Student: The target is alkylphosphonate utilization protein.

Target sequence: MENLPDCPQCNCKYVYSDGSGLICPECNFEFQPSDVEEKVYKDSNGNILVDGDTVIITQNLKVKGASSSLKKGTKVKNIRLVEPEDGVHDISCKIPGFGAMMLKTSIVKKA

Starting antibody Fv: VH: QITLKESGPTLVKPTQTLTLTCTFSGFSLLYNLGSYSWIRQPPGKALEWLALIFPNDKKFNNPSLKSRLTVTKDTSKNQVVLTMTNMDPVDTATYYCARGRQARGLSYWGQGTLVTVSS VL: DIQMTQSPSSLSTSVGDRVTITCRASQGILPVLAWYQQKPGKAPKLLIYEAKRLRSGVASRFSGSGSGTDFTFTISSLQPEDVATYFCQQGMDEAWTFGQGTKLEIK

This is the structural model for those sequences.
């Protein structure tokens, strides 16, 4: 028995799933359960980060499999804020010379 | 609960300018972390991305239509507006507004509005 | 500009069958990829994001995988209500672009 929400339009308790979403049988309203709550991402200085931002690395970082580290002051363009698999790496990006990488918001500052 | 609704004319004549408004409820554009996109779908055909406005106000238009499209945000009205110039019958489609983060896709869609372009 | 190519363009199969749809990017992308379901007369619905993450409230028979240029969407056991058109969409770089769609029908 799924624990489904009431219809947000008419408060019907008999909402059902069609496998891709929720449907109210009383008023035919179609809706989704809440997504993951909108998380506010902040840089090391407390500034809000959004998709597409440019950030600056605030410390030297070792990179697995690379012959050199990422240097403090490196600009990283066009970031994506993601749901971290490990709870901490919440920036997805590409860095020239290093390829696809994950970064922490705690070690960057907004450019 | 975040909701989006498209509003604007459903019939336009060739050469006219189309203005569509997407109105949001359930959050404020002032505290907005999402990107907003306009997408169209001609009857029976694939989705076509039109325009995107990032939370940092960077804007991108579909290159095949770029000079015809303008997207703006009006935070005081909780609205995102699409303007498309020089409409033609081939532009007849259902127009959607949508919101999401790029890594998370477009989580919220309006119901769509059919815009017919004919004399 | 990143183009997304879906295959097949249409598919007809039986209830209970495993369905696989692929999406290929014209160049390597981060797994910043989404899958949508669209039923006739309705707006698309997001099923999967970040290539493999199932949106809350979406049935577990839907799954996604892949990285780089090749991405796969799977329905483990097709249900009658899964008849729809399915789209992939990438959100990398400067634009969000959709695949051309896969129309799924039941025999």
């Amino acid at each position: 028995m799924e624990n489904l929400p009431d219809c947000p339009q008419c408060n019907c308790k008999y909402v059902y799933s069609d496998g891709s979403g929720l449907i109210c049988p009383e008023c035919n309203f179609e809706f989704q359960p809440s997504d993951v709550e909108e998380k506010v991402y902040k840089d090391s200085n407390g500034n809000i980060l959004v998709d597409g931002d440019t950030v600056i690395i605030t410390q030297n970082l070792k990179v697995k499999g690379a012959s050199s580290s990422l240097k403090k002051g490196t600009k990283v363009k066009n970031i994506r804020l993601v749901e971290p698999e490990d709870g901490v790496h919440d920036i997805s990006c590409k860095i020239p010379g290093f390829g696809a990488m994950m970064l922490k918001t705690s070690i960057v500052k907004k450019a | 609960q975040i909701t989006l609704k498209e509003s604007g004319p459903t019939l336009v004549k060739p050469t006219q300018t189309l203005t569509l408004t997407c109105t949001f409820s359930g959050f404020s554009l002032l505290y907005n972390l999402g990107s907003y996109s306009w997408i169209r779908q001609p009857p029976g055909k694939a989705l076509e991305w039109l325009a995107l406005i990032f939370p940092n106000d960077k804007k991108f238009n579909n290159p095949s239509l770029k000079s015809r499209l303008t997207v703006t945000k009006d935070t005081s009205k909780n609205q995102v507006v699409l303007t498309m110039t020089n409409m033609d019958p081939v532009d007849t489609a259902t127009y959607y507004c949508a919101r999401g983060r790029q890594a998370r896709g477009l989580s919220y869609w309006g119901q769509g509005t059919l815009v017919t372009v004919s004399s | 500009d990143i183009q997304m190519t879906q295959s097949p363009s249409s598919l007809s199969t039986s209830v209970g069958d495993r369905v696989t749809i692929t999406c290929r990017a014209s160049q390597g992308i981060l797994p910043v990829l989404a899958w949508y379901q669209q039923k006739p007369g309705k707006a698309p619905k997001l099923l999967i994001y970040e290539a493999k993450r199932l949106r809350s409230g979406v049935a577990s028979r839907f799954s996604g995988s892949g990285s780089g240029t090749d991405f796969t969407f799977t329905i483990s056991s097709l249900q009658p209500e899964d008849v729809a058109t399915y789209f992939c969409q990438q959100g990398m770089d400067e634009a969000w672009t959709f695949g051309q769609g896969t129309k799924l029908e039941i025999k």

Tutor: All the structures and binding effects we discuss are computed predictions, not measurements.

Student: Round one pairs L:Gly91Ser with L:Met92Phe. The glycine backbone hydrogen-bonds to target Arg80, and the methionine rests against Lys94. Is binding enhanced?

Tutor: Yes, it is predicted to be enhanced, so this becomes the reference, our best design so far. H: and L: mark the binder's heavy and light chains, each numbered sequentially; target residues have no prefix. L:Ser91 keeps the backbone bond, while L:Phe92 covers Cys93, Lys94 and Ala100. The ring may fill this patch better, though either mutation could be responsible.

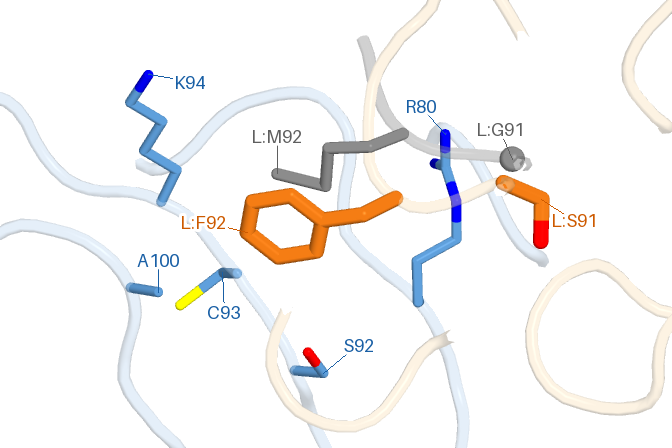
L:Gly91Ser and L:Met92Phe near Arg80, Cys93, Lys94 and Ala100, with old side chains gray, new ones orange and target residues blue. Only one of the repeated predictions is pictured each time, with dashes for its possible hydrogen bonds; the text goes by what most predictions agree on, which may be fewer bonds.

Student: L:Glu50 touches Val82 and the like-charged Glu83, and hydrogen-bonds to the latter's backbone. Would L:Glu50Arg compromise the binder's hold?

Tutor: Yes, the predicted hold is poorer. Arginine keeps the backbone bond and forms a salt bridge with Glu85, but L:Lys52 loses its packing on Glu85, and L:Arg53 its packing and hydrogen bond at Glu83. Another long, positive side chain may crowd these neighbours.

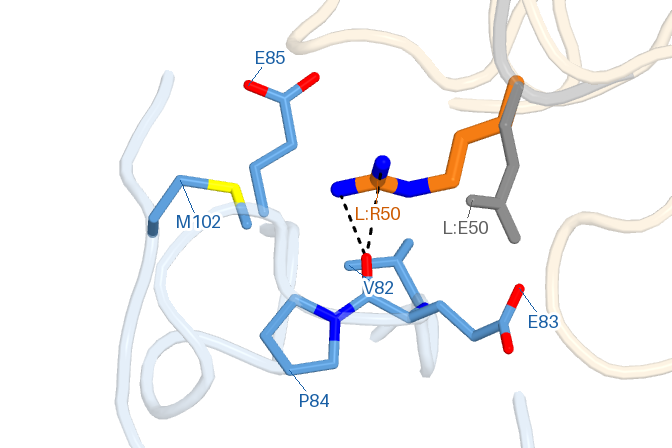
L:Glu50Arg beside target Val82, Glu83 and Glu85.

Student: H:Ala103 only grazes Leu81 and Val82. Does H:Ala103Phe weaken the interaction?

Tutor: Yes, it weakens the modelled interaction. The ring reaches Tyr41, Leu81, Val82 and Glu83, but the binder shifts, losing hydrogen bonds from H:Lys58 to Gly52 and H:Gln102 to Asp51. There seems to be too little room for a ring in the original pose.

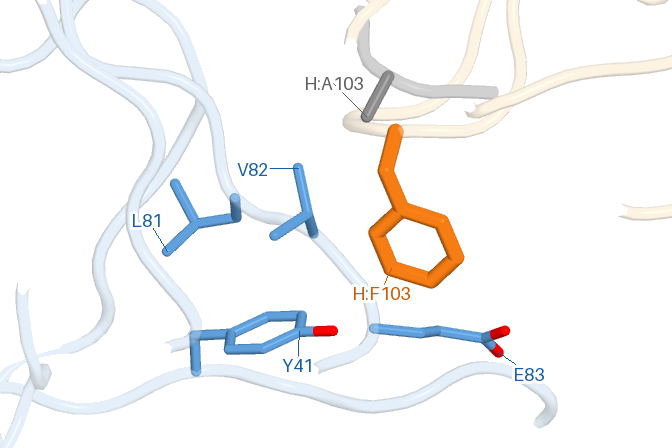
H:Ala103Phe among target Tyr41, Leu81, Val82 and Glu83.

Student: L:Tyr49 hydrogen-bonds to Glu83, and L:Glu94 lies against Asn78. Is L:Tyr49Arg with L:Glu94Tyr bad news for binding?

Tutor: Yes, the prediction is bad news. L:Arg49 forms a salt bridge with Glu83, but L:Tyr94 only brushes Asn78 and Arg80, and L:Gln27 loses its bond to Lys94. The new charge pair apparently cannot offset the losses, and this round cannot separate the mutations.

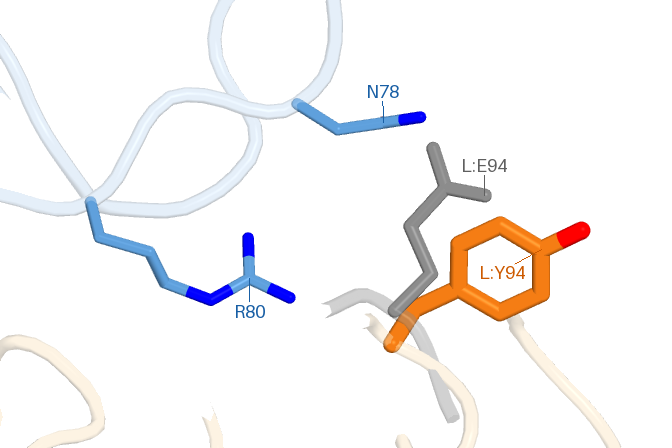
L:Glu94Tyr near target Asn78 and Arg80.

Student: L:Ser56 skims Gln32, Pro33 and Ser34, while L:Phe92 covers Cys93, Lys94 and Ala100. Is binding enhanced by L:Ser56Val with L:Phe92Tyr?

Tutor: No, predicted binding is essentially unaltered, so the reference stays. The binder repositions, with L:Val56 meeting Pro5 and Pro33 and L:Tyr92 scarcely reaching Arg80 and Lys94. Packing gained in one place may balance packing lost in another.

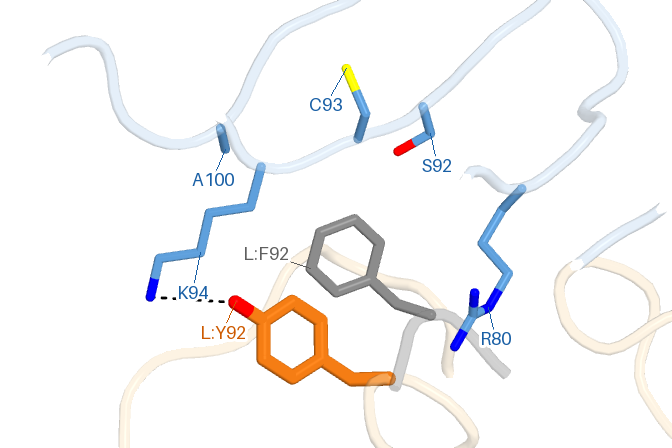
L:Phe92Tyr with target Arg80, Cys93, Lys94 and Ala100.

Student: In CDR-H3, H:Gln102 touches Asp51 and bonds to it through its own backbone. Would H:Gln102Asn compromise the hold?

Tutor: Unlikely; the hold is expected to tighten, and this becomes the reference. H:Asn102 sits against Leu81, and its backbone hydrogen-bonds to Arg80. Elsewhere, H:Tyr31 gains contact with Glu30, and H:Leu33 with Asp35. An amide one carbon shorter may let the loop settle against the target's strand.

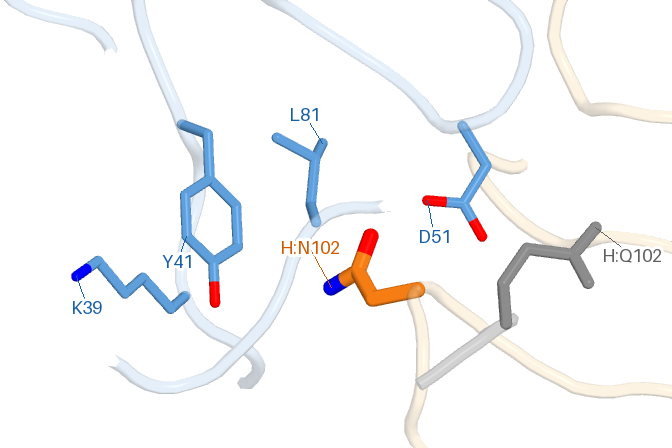
H:Gln102Asn among target Lys39, Tyr41, Asp51 and Leu81.

Student: H:Asn32 hardly reaches Asp35, and H:Pro55 rests on Val50 and Asp51. Does H:Asn32Asp with H:Pro55Ala weaken the interaction?

Tutor: No, the computed interaction tightens, and both mutations join the reference. H:Ala55 still touches Val50, now joined by H:Leu33 and H:Asn56, and H:Arg99 gains a salt bridge with Glu38. H:Asp32 itself lies near Glu38, normally an unfavorable pairing. The benefit may come from the loops resettling, but neither mutation can take sole credit.

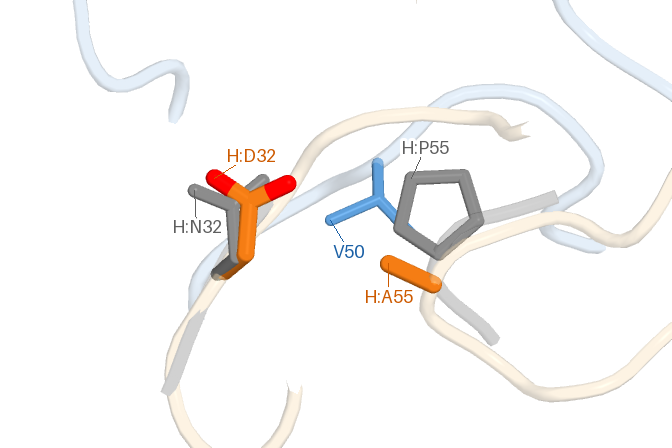
H:Asn32Asp and H:Pro55Ala with target Val50.

Student: H:Arg101 lies along Glu38, forms a salt bridge with it and bonds to the Lys39 backbone. Is H:Arg101Glu bad news?

Tutor: Yes, bad news for predicted binding. Glutamate finds no lasting partner, the binder moves, and H:Asn102 loses its Tyr41 packing and its backbone bond to Asp51. Reversing the charge probably turns attraction to Glu38 into repulsion, and it removes a hydrogen-bond donor.

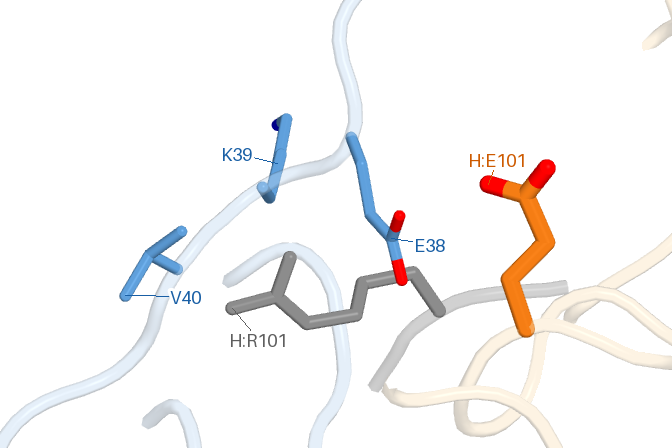
H:Arg101Glu beside target Glu38, Lys39 and Val40.

Student: H:Phe54 covers Asp51 and Gly52, while L:Leu30 touches Ser92, Ala100, Met101 and Met102. Is binding enhanced by H:Phe54Tyr with L:Leu30Met?

Tutor: No, it is computed to be essentially unaltered, and neither is kept. Both replacements touch the same residues as before, presumably because one remains aromatic and the other hydrophobic.

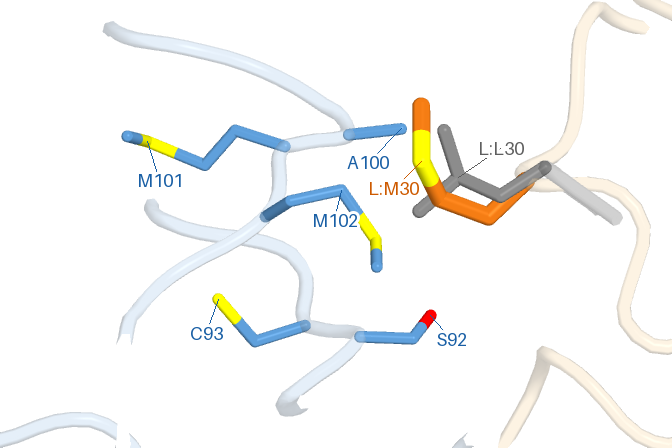
L:Leu30Met with target Ser92, Ala100, Met101 and Met102.

Student: In the current reference, L:Glu94 only brushes Asn78. Would L:Glu94Tyr alone compromise the hold?

Tutor: Yes, it is predicted to compromise it. Yet tyrosine lies against Asn78 and Arg80 and hydrogen-bonds to the backbones of Asn78 and Ile79, while H:Lys58 also gains contacts. The contacts do not explain this result.

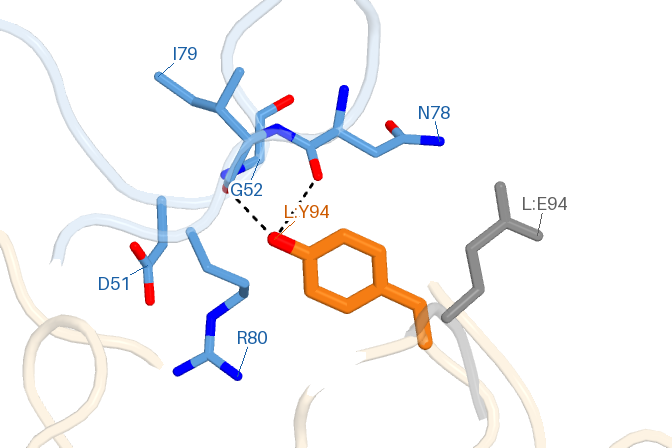
L:Glu94Tyr near target Asn78, Ile79 and Arg80.

Student: H:Asn102 now touches Tyr41 and Leu81, with its backbone bonded to Asp51 and Arg80. L:Arg55 touches Gln32. Does H:Asn102Arg with L:Arg55Thr weaken the interaction?

Tutor: Yes, the modelled interaction weakens. L:Thr55 has no stable contact. H:Arg102 engages Glu38 and the Lys39 backbone, while H:Arg99 loses its salt bridge to the former and H:Arg101 its bond to the latter. The added arginine may compete for partners already in use, although its effect is not isolated.

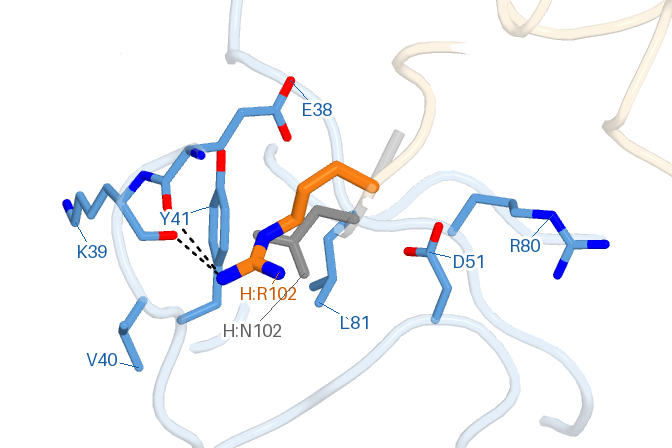
H:Asn102Arg among target Glu38, Lys39, Tyr41, Asp51 and Arg80.

Student: H:Arg99 and H:Arg104 form salt bridges with Glu38 and Glu83, respectively. Is H:Arg99His with H:Arg104Tyr bad news?

Tutor: Yes, binding is expected to suffer. H:His99 makes no steady contact, and H:Tyr104 turns to Glu38 and the Glu37 backbone. The pose changes, and H:Asn102 loses its backbone bonds. The arginines probably help anchor CDR-H3 between acidic sites, though their separate shares are unknown.

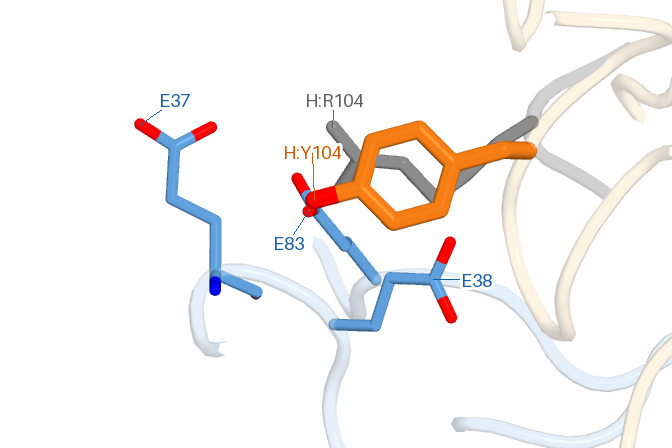
H:Arg104Tyr with target Glu37, Glu38 and Glu83.

Student: L:Glu50 still touches Val82 and Glu83 and bonds to the Glu83 backbone. Is binding enhanced by L:Glu50Leu?

Tutor: No, predicted binding is about the same, and the reference stands. Leucine gives up the hydrogen bond but keeps the packing. Together with the arginine result, this suggests that fitting without disturbing the neighbours matters more here than that bond.

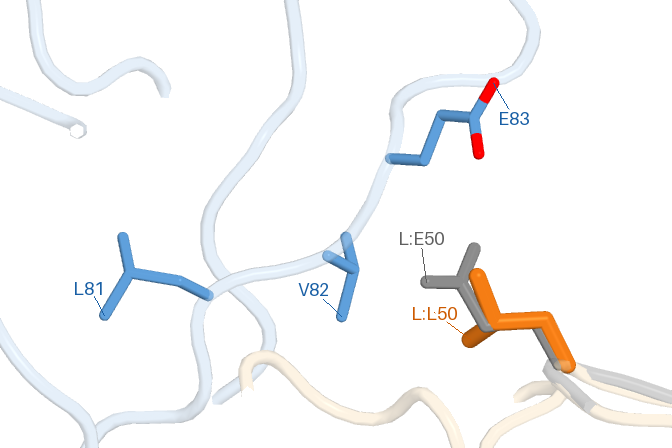
L:Glu50Leu beside target Leu81, Val82 and Glu83.

Student: L:Val32 lightly touches Arg80, Val82 and Ser92, and the framework residue L:Tyr49 hydrogen-bonds to Glu83. Would L:Val32Ser with L:Tyr49Asp compromise the hold?

Tutor: Yes, the predicted hold is far worse. Neither new residue keeps contact with the target, and packing is lost between H:Ala103 and Val82 and between L:Leu30 and Ser92. Smaller polar side chains may leave the loops unsupported, and aspartate may repel Glu83. Either mutation could dominate.

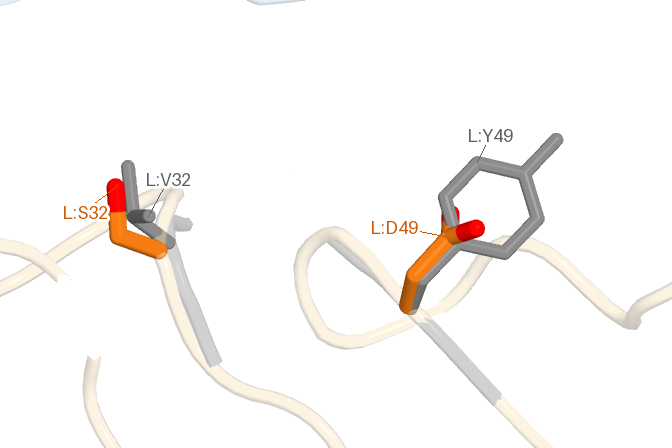
L:Val32Ser and L:Tyr49Asp, with no target residue near enough to draw.

Student: In CDR-H2, H:Phe60 leans on Asn78. Does H:Phe60Asn weaken the interaction?

Tutor: No, the computed interaction is essentially unaffected, and the mutation is not kept. Asparagine only grazes Asn78, and H:Lys58 loses its bond to Gly52. The ring's contact seems to contribute little.

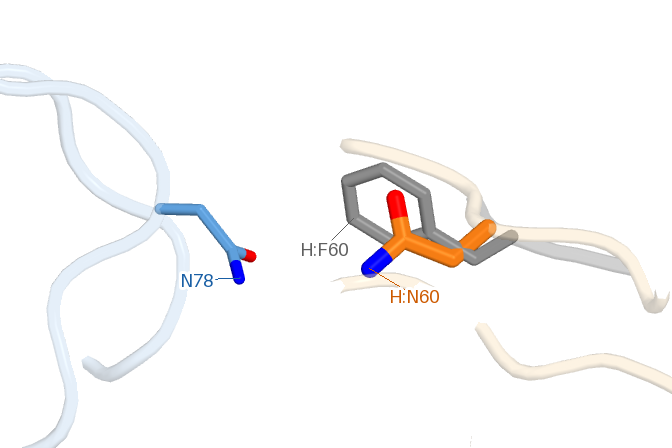
H:Phe60Asn near target Asn78.

Student: In CDR-L2, L:Arg55 rests against Gln32. Is L:Arg55Leu bad news?

Tutor: Neither good nor bad in the prediction, so the reference stays. Leucine has no lasting contact, while the H:Ser28 backbone picks up a bond to Gln32. This arginine appears dispensable, which points toward H:Asn102Arg as the likelier cause of the loss when it was paired with L:Arg55Thr.

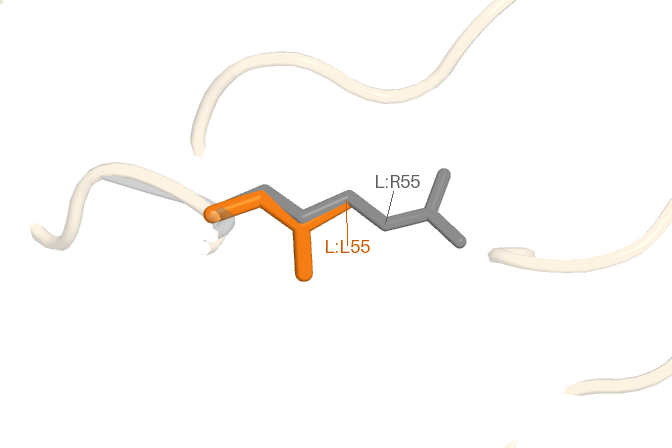
L:Arg55Leu, with no target residue close enough to show.

Student: H:Lys58 hydrogen-bonds to Thr54 and the Gly52 backbone. Would H:Lys58Asn compromise the hold?

Tutor: Unlikely; the modelled hold stays about the same, and the reference keeps lysine. The shorter asparagine still bonds to Gly52 but misses Thr54, suggesting that the Thr54 bond adds little.

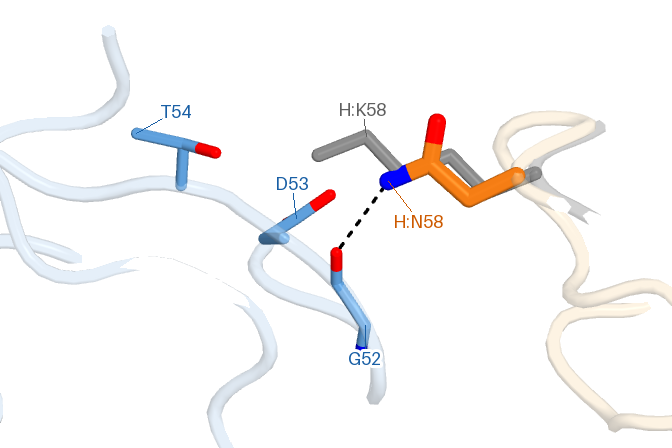
H:Lys58Asn beside target Gly52, Asp53 and Thr54.

Student: H:Arg101 engages Glu38 and the Lys39 backbone, while L:Phe92 covers Cys93, Lys94 and Ala100. Does H:Arg101His with L:Phe92Ser weaken the interaction?

Tutor: Yes, it is predicted to weaken. Histidine keeps both partners but trades the salt bridge for a hydrogen bond. L:Ser92 merely skims Asn78, Arg80 and Lys94, and H:Asn102 loses its backbone bonds. Lost charge pairing and lost ring packing could both contribute.

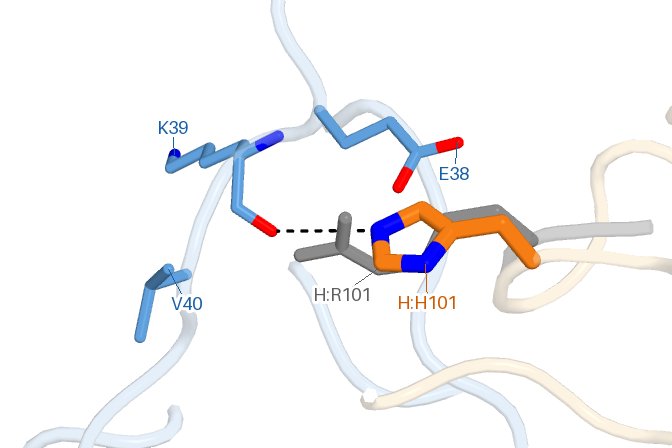
H:Arg101His beside target Glu38, Lys39 and Val40.

Student: Which design comes out best overall?

Tutor: The reference from round seven, carrying H:Asn32Asp, H:Pro55Ala, H:Gln102Asn, L:Gly91Ser and L:Met92Phe. It is predicted to bind far better than the start, and its interface is modelled with confidence.

Its sequence is: VH: QITLKESGPTLVKPTQTLTLTCTFSGFSLLYDLGSYSWIRQPPGKALEWLALIFANDKKFNNPSLKSRLTVTKDTSKNQVVLTMTNMDPVDTATYYCARGRNARGLSYWGQGTLVTVSS VL: DIQMTQSPSSLSTSVGDRVTITCRASQGILPVLAWYQQKPGKAPKLLIYEAKRLRSGVASRFSGSGSGTDFTFTISSLQPEDVATYFCQQSFDEAWTFGQGTKLEIK

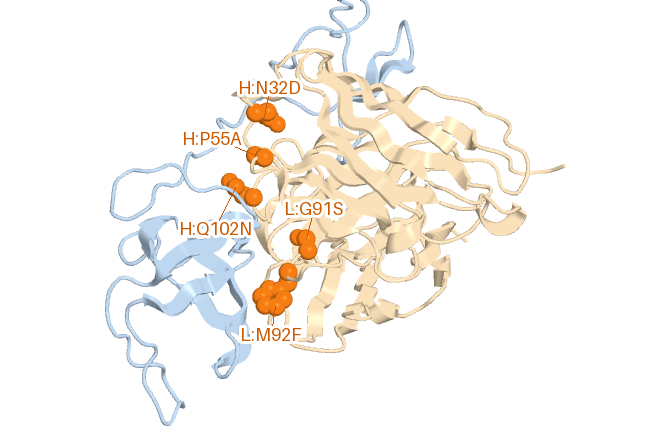
The whole final complex, with the target pale blue, the binder pale orange and side chains that differ from the start as orange spheres.

Student: So what does this target want from a binder?

Tutor: The predictions favor a CDR-H3 with positive flanks and a compact middle. H:Arg99 and H:Arg101 pair with Glu38, and H:Arg104 with Glu83. Between them, short H:Asn102 and small H:Ala103 lay their backbone against the strand from Arg80 to Val82.

On the light chain, they favor hydrophobic side chains at L:Leu30 and L:Phe92 over the patch around Ala100, with L:Ser91 bonding to Arg80. L:Tyr49 and L:Arg53 engage Glu83, and L:Lys52 pairs with Glu85. L:Val32 and L:Tyr49 are best preserved together. In CDR-H2, an aromatic ring at H:Phe54 covers Asp51 and Gly52, beside small H:Ala55 on Val50. There is some freedom at H:Lys58, H:Phe60 and L:Arg55, and L:Glu50 tolerates leucine.

The predictions disfavor stripping CDR-H3 of its arginines, adding bulk to its middle, or putting tyrosine in place of L:Glu94. They also disfavor adding arginine simply because the target is acidic: every variant that does so gains a salt bridge yet is predicted to bind less well.